# Designing a minibinder for an anti-sigma factor antagonist

The target is an anti-sigma factor antagonist from Bacillaceae. Its binding site combines helical surfaces with neighboring loops, and mixes hydrophobic, small polar and acidic side chains.

Target sequence: MSLSVQKEIQDSKVILKIKGVLDITTTSIINPYLEDLGDIEALVLDLSQLEFIDSTGIGSIMSAIYLSDEKKFKLVLQGMDELTNEVFETVGLYKILEVYQGEVV

Starting minibinder, 72 residues: SERETIDLILPVMIKLLRDLAENVPEPSVQQLVRDIGQEIIDIIEDGKNVLEKVAALDRRLIREFYRIKRAQ

Predicted complex (target, then binder):
């Protein structure tokens, strides 16, 4: 199982394109990217190439939501397929995102 | 820590199980919910390799959740 992260920087926006499996064995790969954001206005997590996510992967996204409040940037989630949307809705991730004024595109 | 990871996983699993129990009346799905719920209890009570077993069960539950929702 593998994960790759492609980082793109557009002015004050960082885009992290996540490819592969985000789970208990791969969350250590994404954490440094979340820690190395600097002063940004927005972070986009693009999940269009996400193949699978488990509960620890969901936890990493929740951590990014909490980080967006701490560091005062906007978190945007995009690229989720229908089944990933269903899981995120069911576990309350989108409600948390809304509370912290994040966006789903 | 291992305990922190377990405490992250279990609430997510419980929310998925609750959704299936409340919204999918199919007897086979209701039985799956009961079986997975009991397995969580058994893993915790046994106390051996808890993180490894919970993580494996979590992956199984998410795959079952996808399969069940796709069929609806």
């Amino acid at each position: 199982m593998s994960l790759s992260v492609q980082k793109e920087i557009q002015d004050s926006k960082v885009i992290l394109k996540i490819k592969g499996v985000l789970d208990i064995t791969t969350t250590s790969i994404i954490n440094p990217y979340l820690e190395d954001l600097g002063d940004i206005e927005a972070l986009v997590l693009d999940l269009s190439q996400l193949e699978f996510i488990d509960s620890t992967g969901i936890g990493s996204i929740m951590s990014a939501i909490y980080l967006s409040d701490e560091k005062k940037f906007k978190l945007v989630l995009q690229g989720m397929d229908e089944l990933t949307n269903e899981v995120f809705e069911t576990v309350g991730l989108y409600k948390i995102l809304e509370v912290y004024q994040g966006e789903v595109v | 820590s291992e305990r922190e990871t377990i405490d992250l996983i279990l609430p997510v699993m419980i929310k998925l199980l609750r959704d299936l129990a409340e919204n999918v009346p199919e007897p086979s799905v209701q039985q799956l919910v009961r079986d997975i719920g009991q397995e969580i209890i058994d893993i915790i009570e046994d106390g051996k390799n808890v993180l490894e077993k919970v993580a494996a069960l979590d992956r199984r539950l998410i795959r079952e959740f996808y399969r069940i929702k796709r069929a609806q």

All structures and outcomes here come from computation, not from measurement. Each variant mutates the binder and is compared with the baseline, the best design so far.

## 1. F65H

Problem: F65, in binder helix 3, rests against target E86, V87 and T90. What happens with the smaller, more polar ring of histidine?

Solution: Predicted binding is about the same, and the baseline keeps F65. H65 still touches target E86 and T90 but leaves V87, while binder Y66 trades target V87 for E82. The full phenylalanine contact seems dispensable.

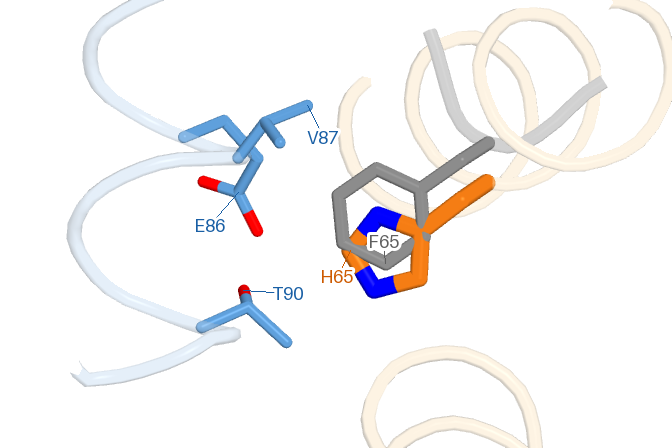
F65H, with the old side chain in gray, the new one in orange, and target E86, V87 and T90 in blue. In every panel, a dashed line is a polar contact in that particular model; the text goes by what most predictions agree on, which may be fewer bonds.

## 2. L8Y

Problem: L8, in binder helix 1, lies over target G59. How does tyrosine fare here?

Solution: The variant is a poorer predicted binder, so L8 stays. Y8 loses the glycine contact and only grazes target S63. Glycine lets a partner approach the backbone closely, and leucine probably fits that space better than a large, rigid ring.

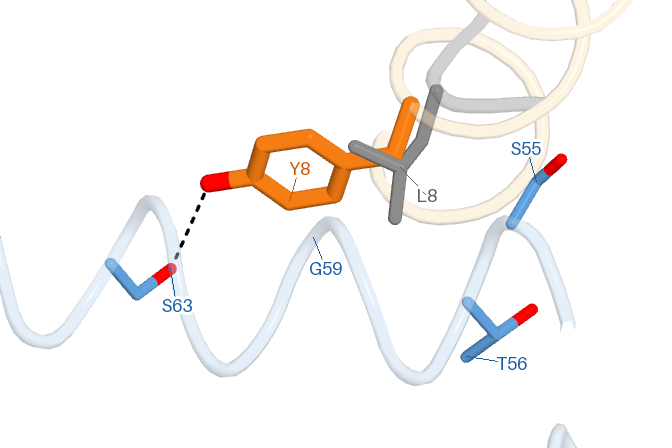
L8Y with target S55, T56, G59 and S63.

## 3. I9R

Problem: I9, in binder helix 1, contacts target S55 and T56. What does arginine do in its place?

Solution: Computed binding goes down sharply, and I9 is retained. The variant cannot be placed reliably, so its contacts are unknown. A long, charged side chain may be hard to accommodate against these small residues.

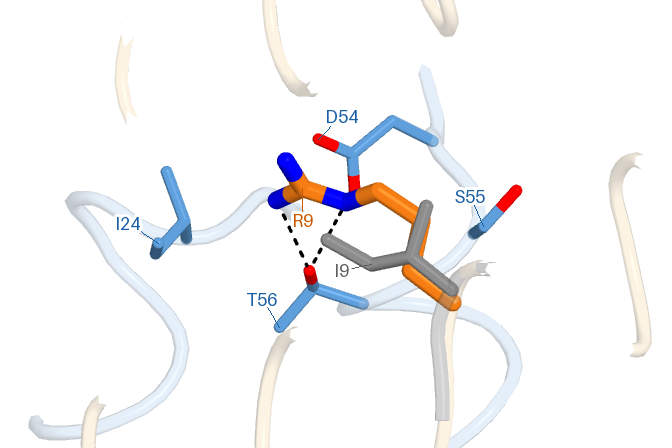
I9R with target I24, D54, S55 and T56.

## 4. L16D

Problem: Farther along binder helix 1, L16 meets target T90 and V91. How does aspartate compare?

Solution: It is predicted to destabilize the complex greatly, leaving the baseline unchanged. No dependable arrangement emerges, but burying a carboxylate against the methyl groups of threonine and valine would likely be costly.

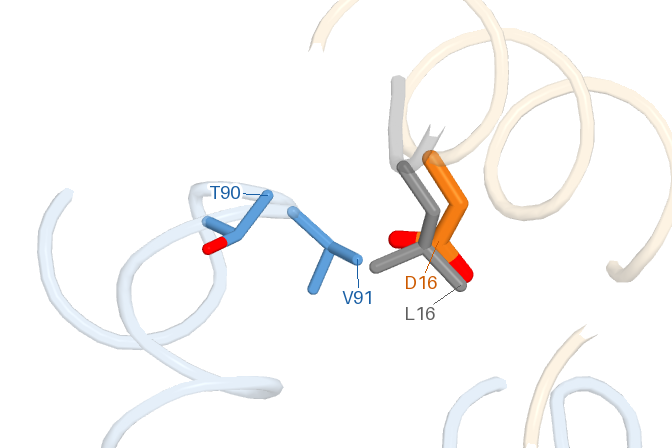
L16D with target T90 and V91.

## 5. D58N

Problem: D58, in binder helix 3, sits against target S55 and hydrogen-bonds to its backbone and side chain, close to the like charge of target D54. What follows from switching to neutral asparagine?

Solution: Predicted binding is far weaker, so D58 remains. The modelled complex is too uncertain to read contacts from. Asparagine replaces an accepting oxygen with a donor group, which may cost more in hydrogen bonding than it saves in repulsion.

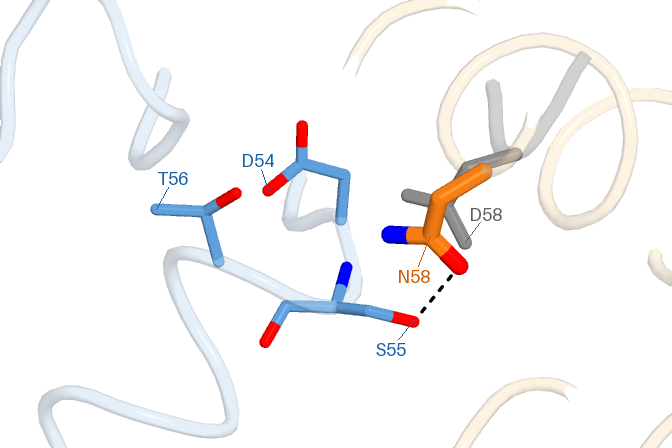
D58N with target D54, S55 and T56.

## 6. L51V

Problem: L51, in binder helix 3, leans on I24 in a target loop. What is the effect of valine?

Solution: Computed binding goes down, and leucine stays. V51 scarcely reaches target I24, suggesting that length matters here as well as hydrophobicity.

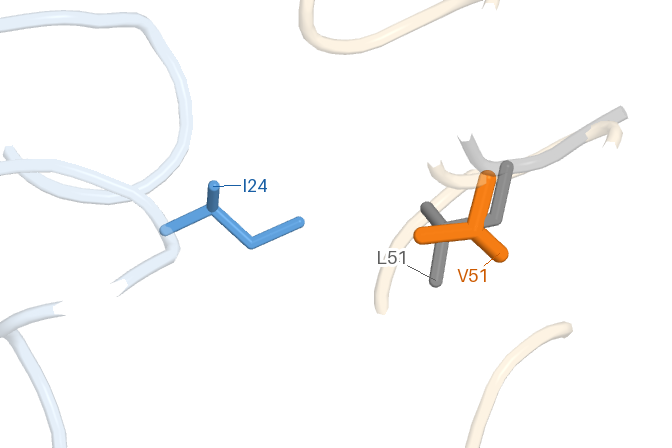
L51V with target I24.

## 7. I9N

Problem: Binder I9 touches target S55 and T56, both of which carry hydroxyl groups. How does polar asparagine do beside them?

Solution: This is a much poorer predicted binder and is set aside. N9 keeps those contacts and hydrogen-bonds to target T56, while binder T5 and V12 reach target I24 and I58, respectively. However, binder R63 leaves target F52, and target E86 loses its contact with binder F65 and its salt bridge with binder K69. The new bond apparently cannot repay the loss of nonpolar surface and the shifts elsewhere.

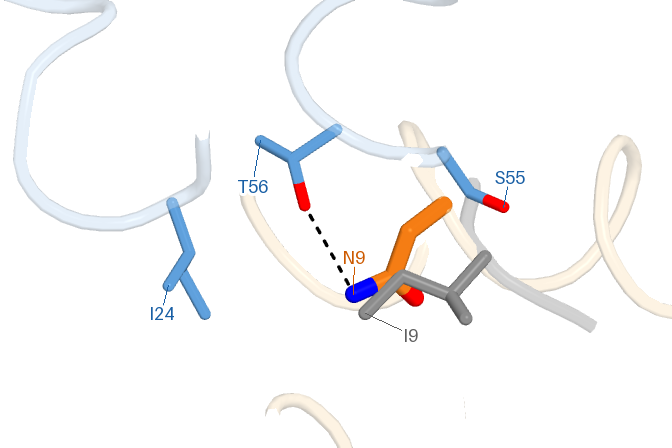
I9N with target I24, S55 and T56.

## 8. R63E

Problem: R63, in binder helix 3, lies against target loop residue F52. What does reversing its charge with glutamate do?

Solution: Computed binding holds roughly steady, and the baseline keeps R63. E63 also touches target F52, so the contact probably relies on the carbon stem that both side chains share.

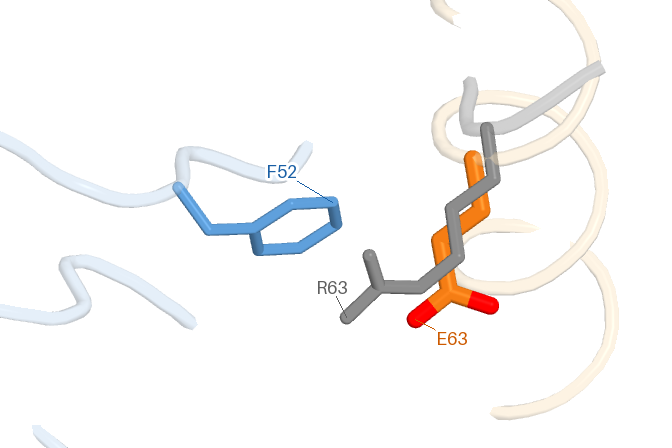
R63E with target F52.

## 9. R59K

Problem: R59, in binder helix 3, touches target M1 and F52 and forms a salt bridge with target D23. Does lysine, with the same charge, make a difference?

Solution: The mutation is predicted to stabilize the complex and joins the baseline. K59 gives up target M1, rests on D23 and F52, and forms salt bridges with both D23 and D54. Its compact charged tip may fit between these target aspartates better than the broad head of arginine.

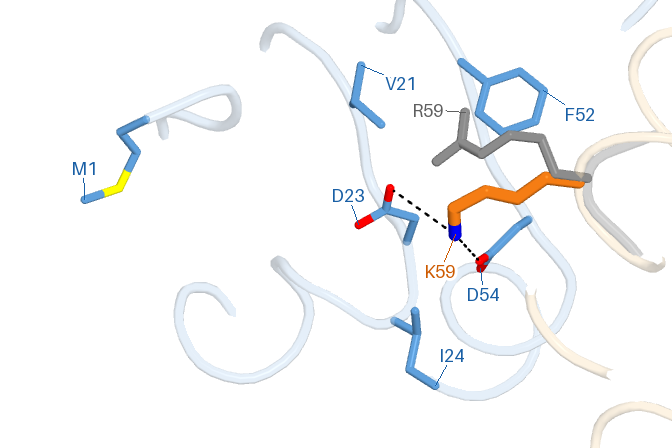
R59K with target M1, D23, F52 and D54.

## 10. L16S

Problem: Binder L16 covers target T90 and V91. What happens with small, uncharged serine?

Solution: Predicted binding is much weaker, and L16 is kept. S16 only brushes target V91. Binder K59 also loses its salt bridge to target D54, and binder F65 its contact with target E86. Together with L16D, this suggests a need for hydrophobic bulk, beyond simply avoiding charge.

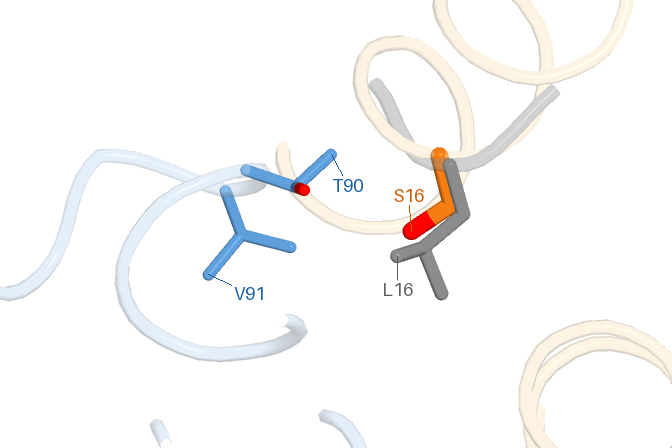
L16S with target T90 and V91.

## 11. I9R

Problem: In the baseline carrying K59, binder I9 still meets target S55 and T56. How does arginine fare in this background?

Solution: It is again predicted to destabilize the complex severely, so I9 stays. There is no trustworthy structure to interpret, but the likely mismatch at this position appears to persist with lysine at 59.

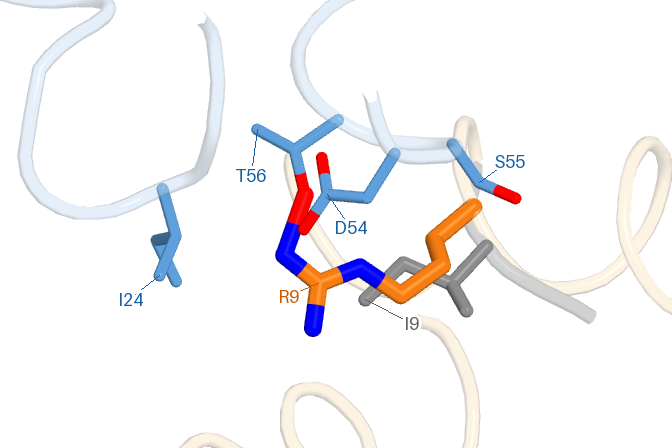
I9R with target I24, D54, S55 and T56.

## 12. D58R

Problem: Binder D58 hydrogen-bonds to target S55 near the acidic target D54. What does positively charged arginine bring?

Solution: Computed binding drops steeply, and the baseline stands. The binder's placement is uncertain. As with asparagine, the likely cost is the loss of a carboxylate suited to target S55, and the extra bulk may add to it.

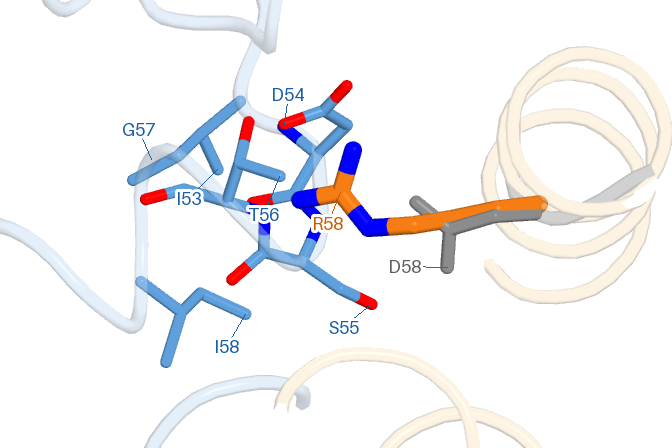
D58R laid onto the earlier design's pose, with target I53, D54, S55, T56, G57 and I58.

## 13. K15L

Problem: K15, in binder helix 1, touches target V91 and hydrogen-bonds to its backbone. How does leucine compare?

Solution: Predicted binding is essentially unchanged, so K15 remains. L15 keeps the contact with target V91 without the hydrogen bond. That bond may be worth little, or nonpolar contact may compensate for it.

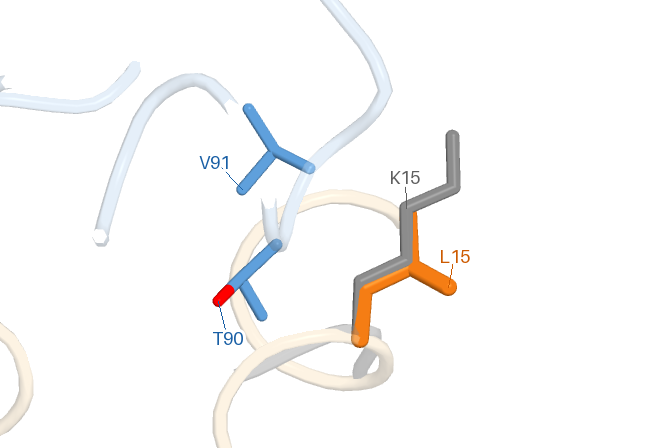
K15L with target T90 and V91.

## 14. V12L

Problem: V12, in binder helix 1, sits against target S55 and V91. What comes of lengthening it to leucine?

Solution: The variant is a better predicted binder and becomes the baseline. L12 keeps those contacts and also reaches target I58, probably filling hydrophobic space that valine leaves open.

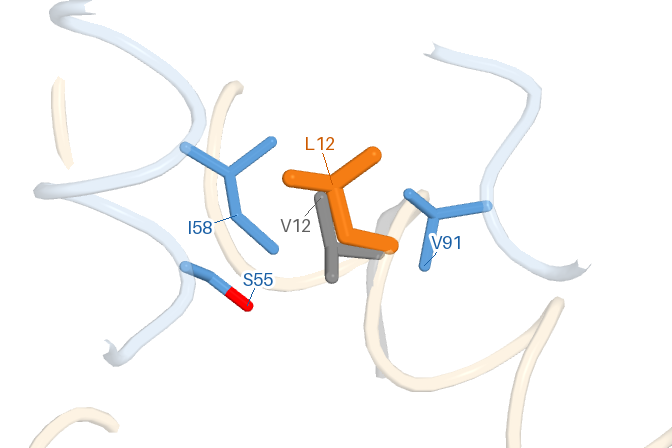
V12L with target S55, I58 and V91.

## 15. K69H

Problem: K69, late in binder helix 3, touches target E86 and forms a salt bridge with it. What happens with histidine?

Solution: Computed binding hardly moves, and K69 is retained. H69 contacts target E86 without the salt bridge, which suggests that this charge pair contributes little.

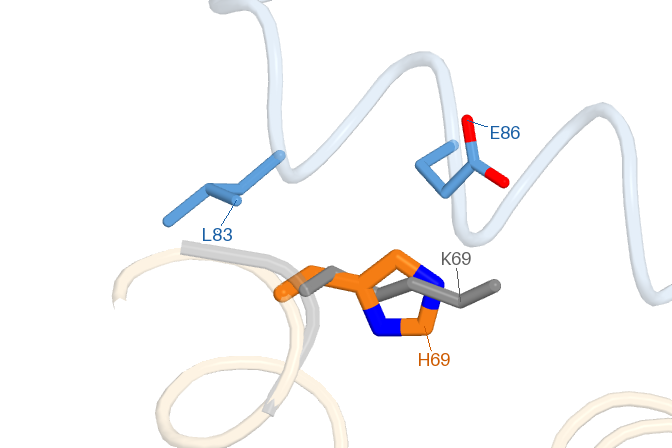
K69H with target L83 and E86.

## 16. Y66M

Problem: Y66, in binder helix 3, rests on target L83 and V87. How does flexible methionine do in place of the ring?

Solution: Predicted binding is stronger, and the mutation is carried forward. M66 touches the same residues, while binder L8 gains target M62 and binder K69 loses its contact and salt bridge with target E86. Methionine may adapt better to this nonpolar patch, though the contacts alone do not explain the gain.

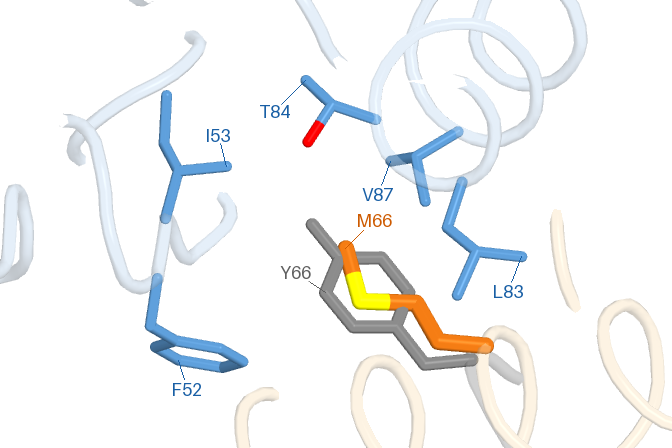
Y66M with target F52, I53, L83, T84 and V87.

## The resulting design

The best design in the series is V12L+R59K+Y66M, a far better predicted binder than the start, with a confidently modelled interface.

Final sequence: SERETIDLILPLMIKLLRDLAENVPEPSVQQLVRDIGQEIIDIIEDGKNVLEKVAALDKRLIREFMRIKRAQ

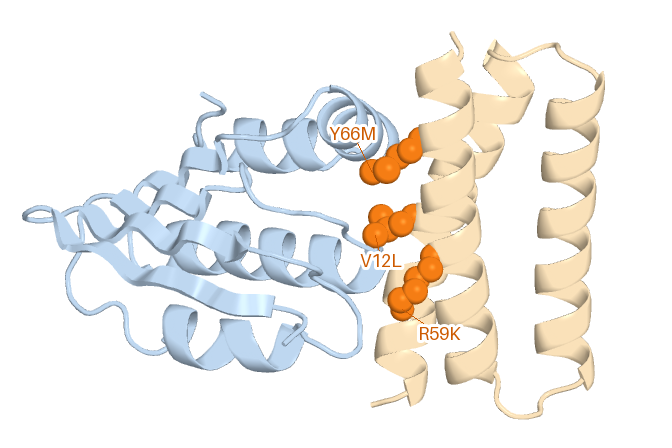
The final complex, with the target in pale blue, the binder in pale orange and the side chains that differ from the start as orange spheres.

## What this target wants from a binder

On binder helix 1, the predictions favor aliphatic side chains: L8 over target G59 and M62, I9 against target S55 and T56, L12 reaching target I58 and V91, and L16 on target T90 and V91.

On binder helix 3, they favor D58 hydrogen-bonding to target S55, despite the nearby negative charge, and K59 pairing with target D23 and D54. Leucine at binder position 51 suits target I24, and methionine at 66 suits target L83 and V87. Binder I62 also contacts target F52 and D54, but no variant tests it. Binder positions 15, 63, 65 and 69 each tolerate the replacement tried.

The predictions argue most strongly against polar or charged residues at binder positions 9 and 16 and against replacing the aspartate at 58. They also disfavor tyrosine at 8 and shortening 51 to valine.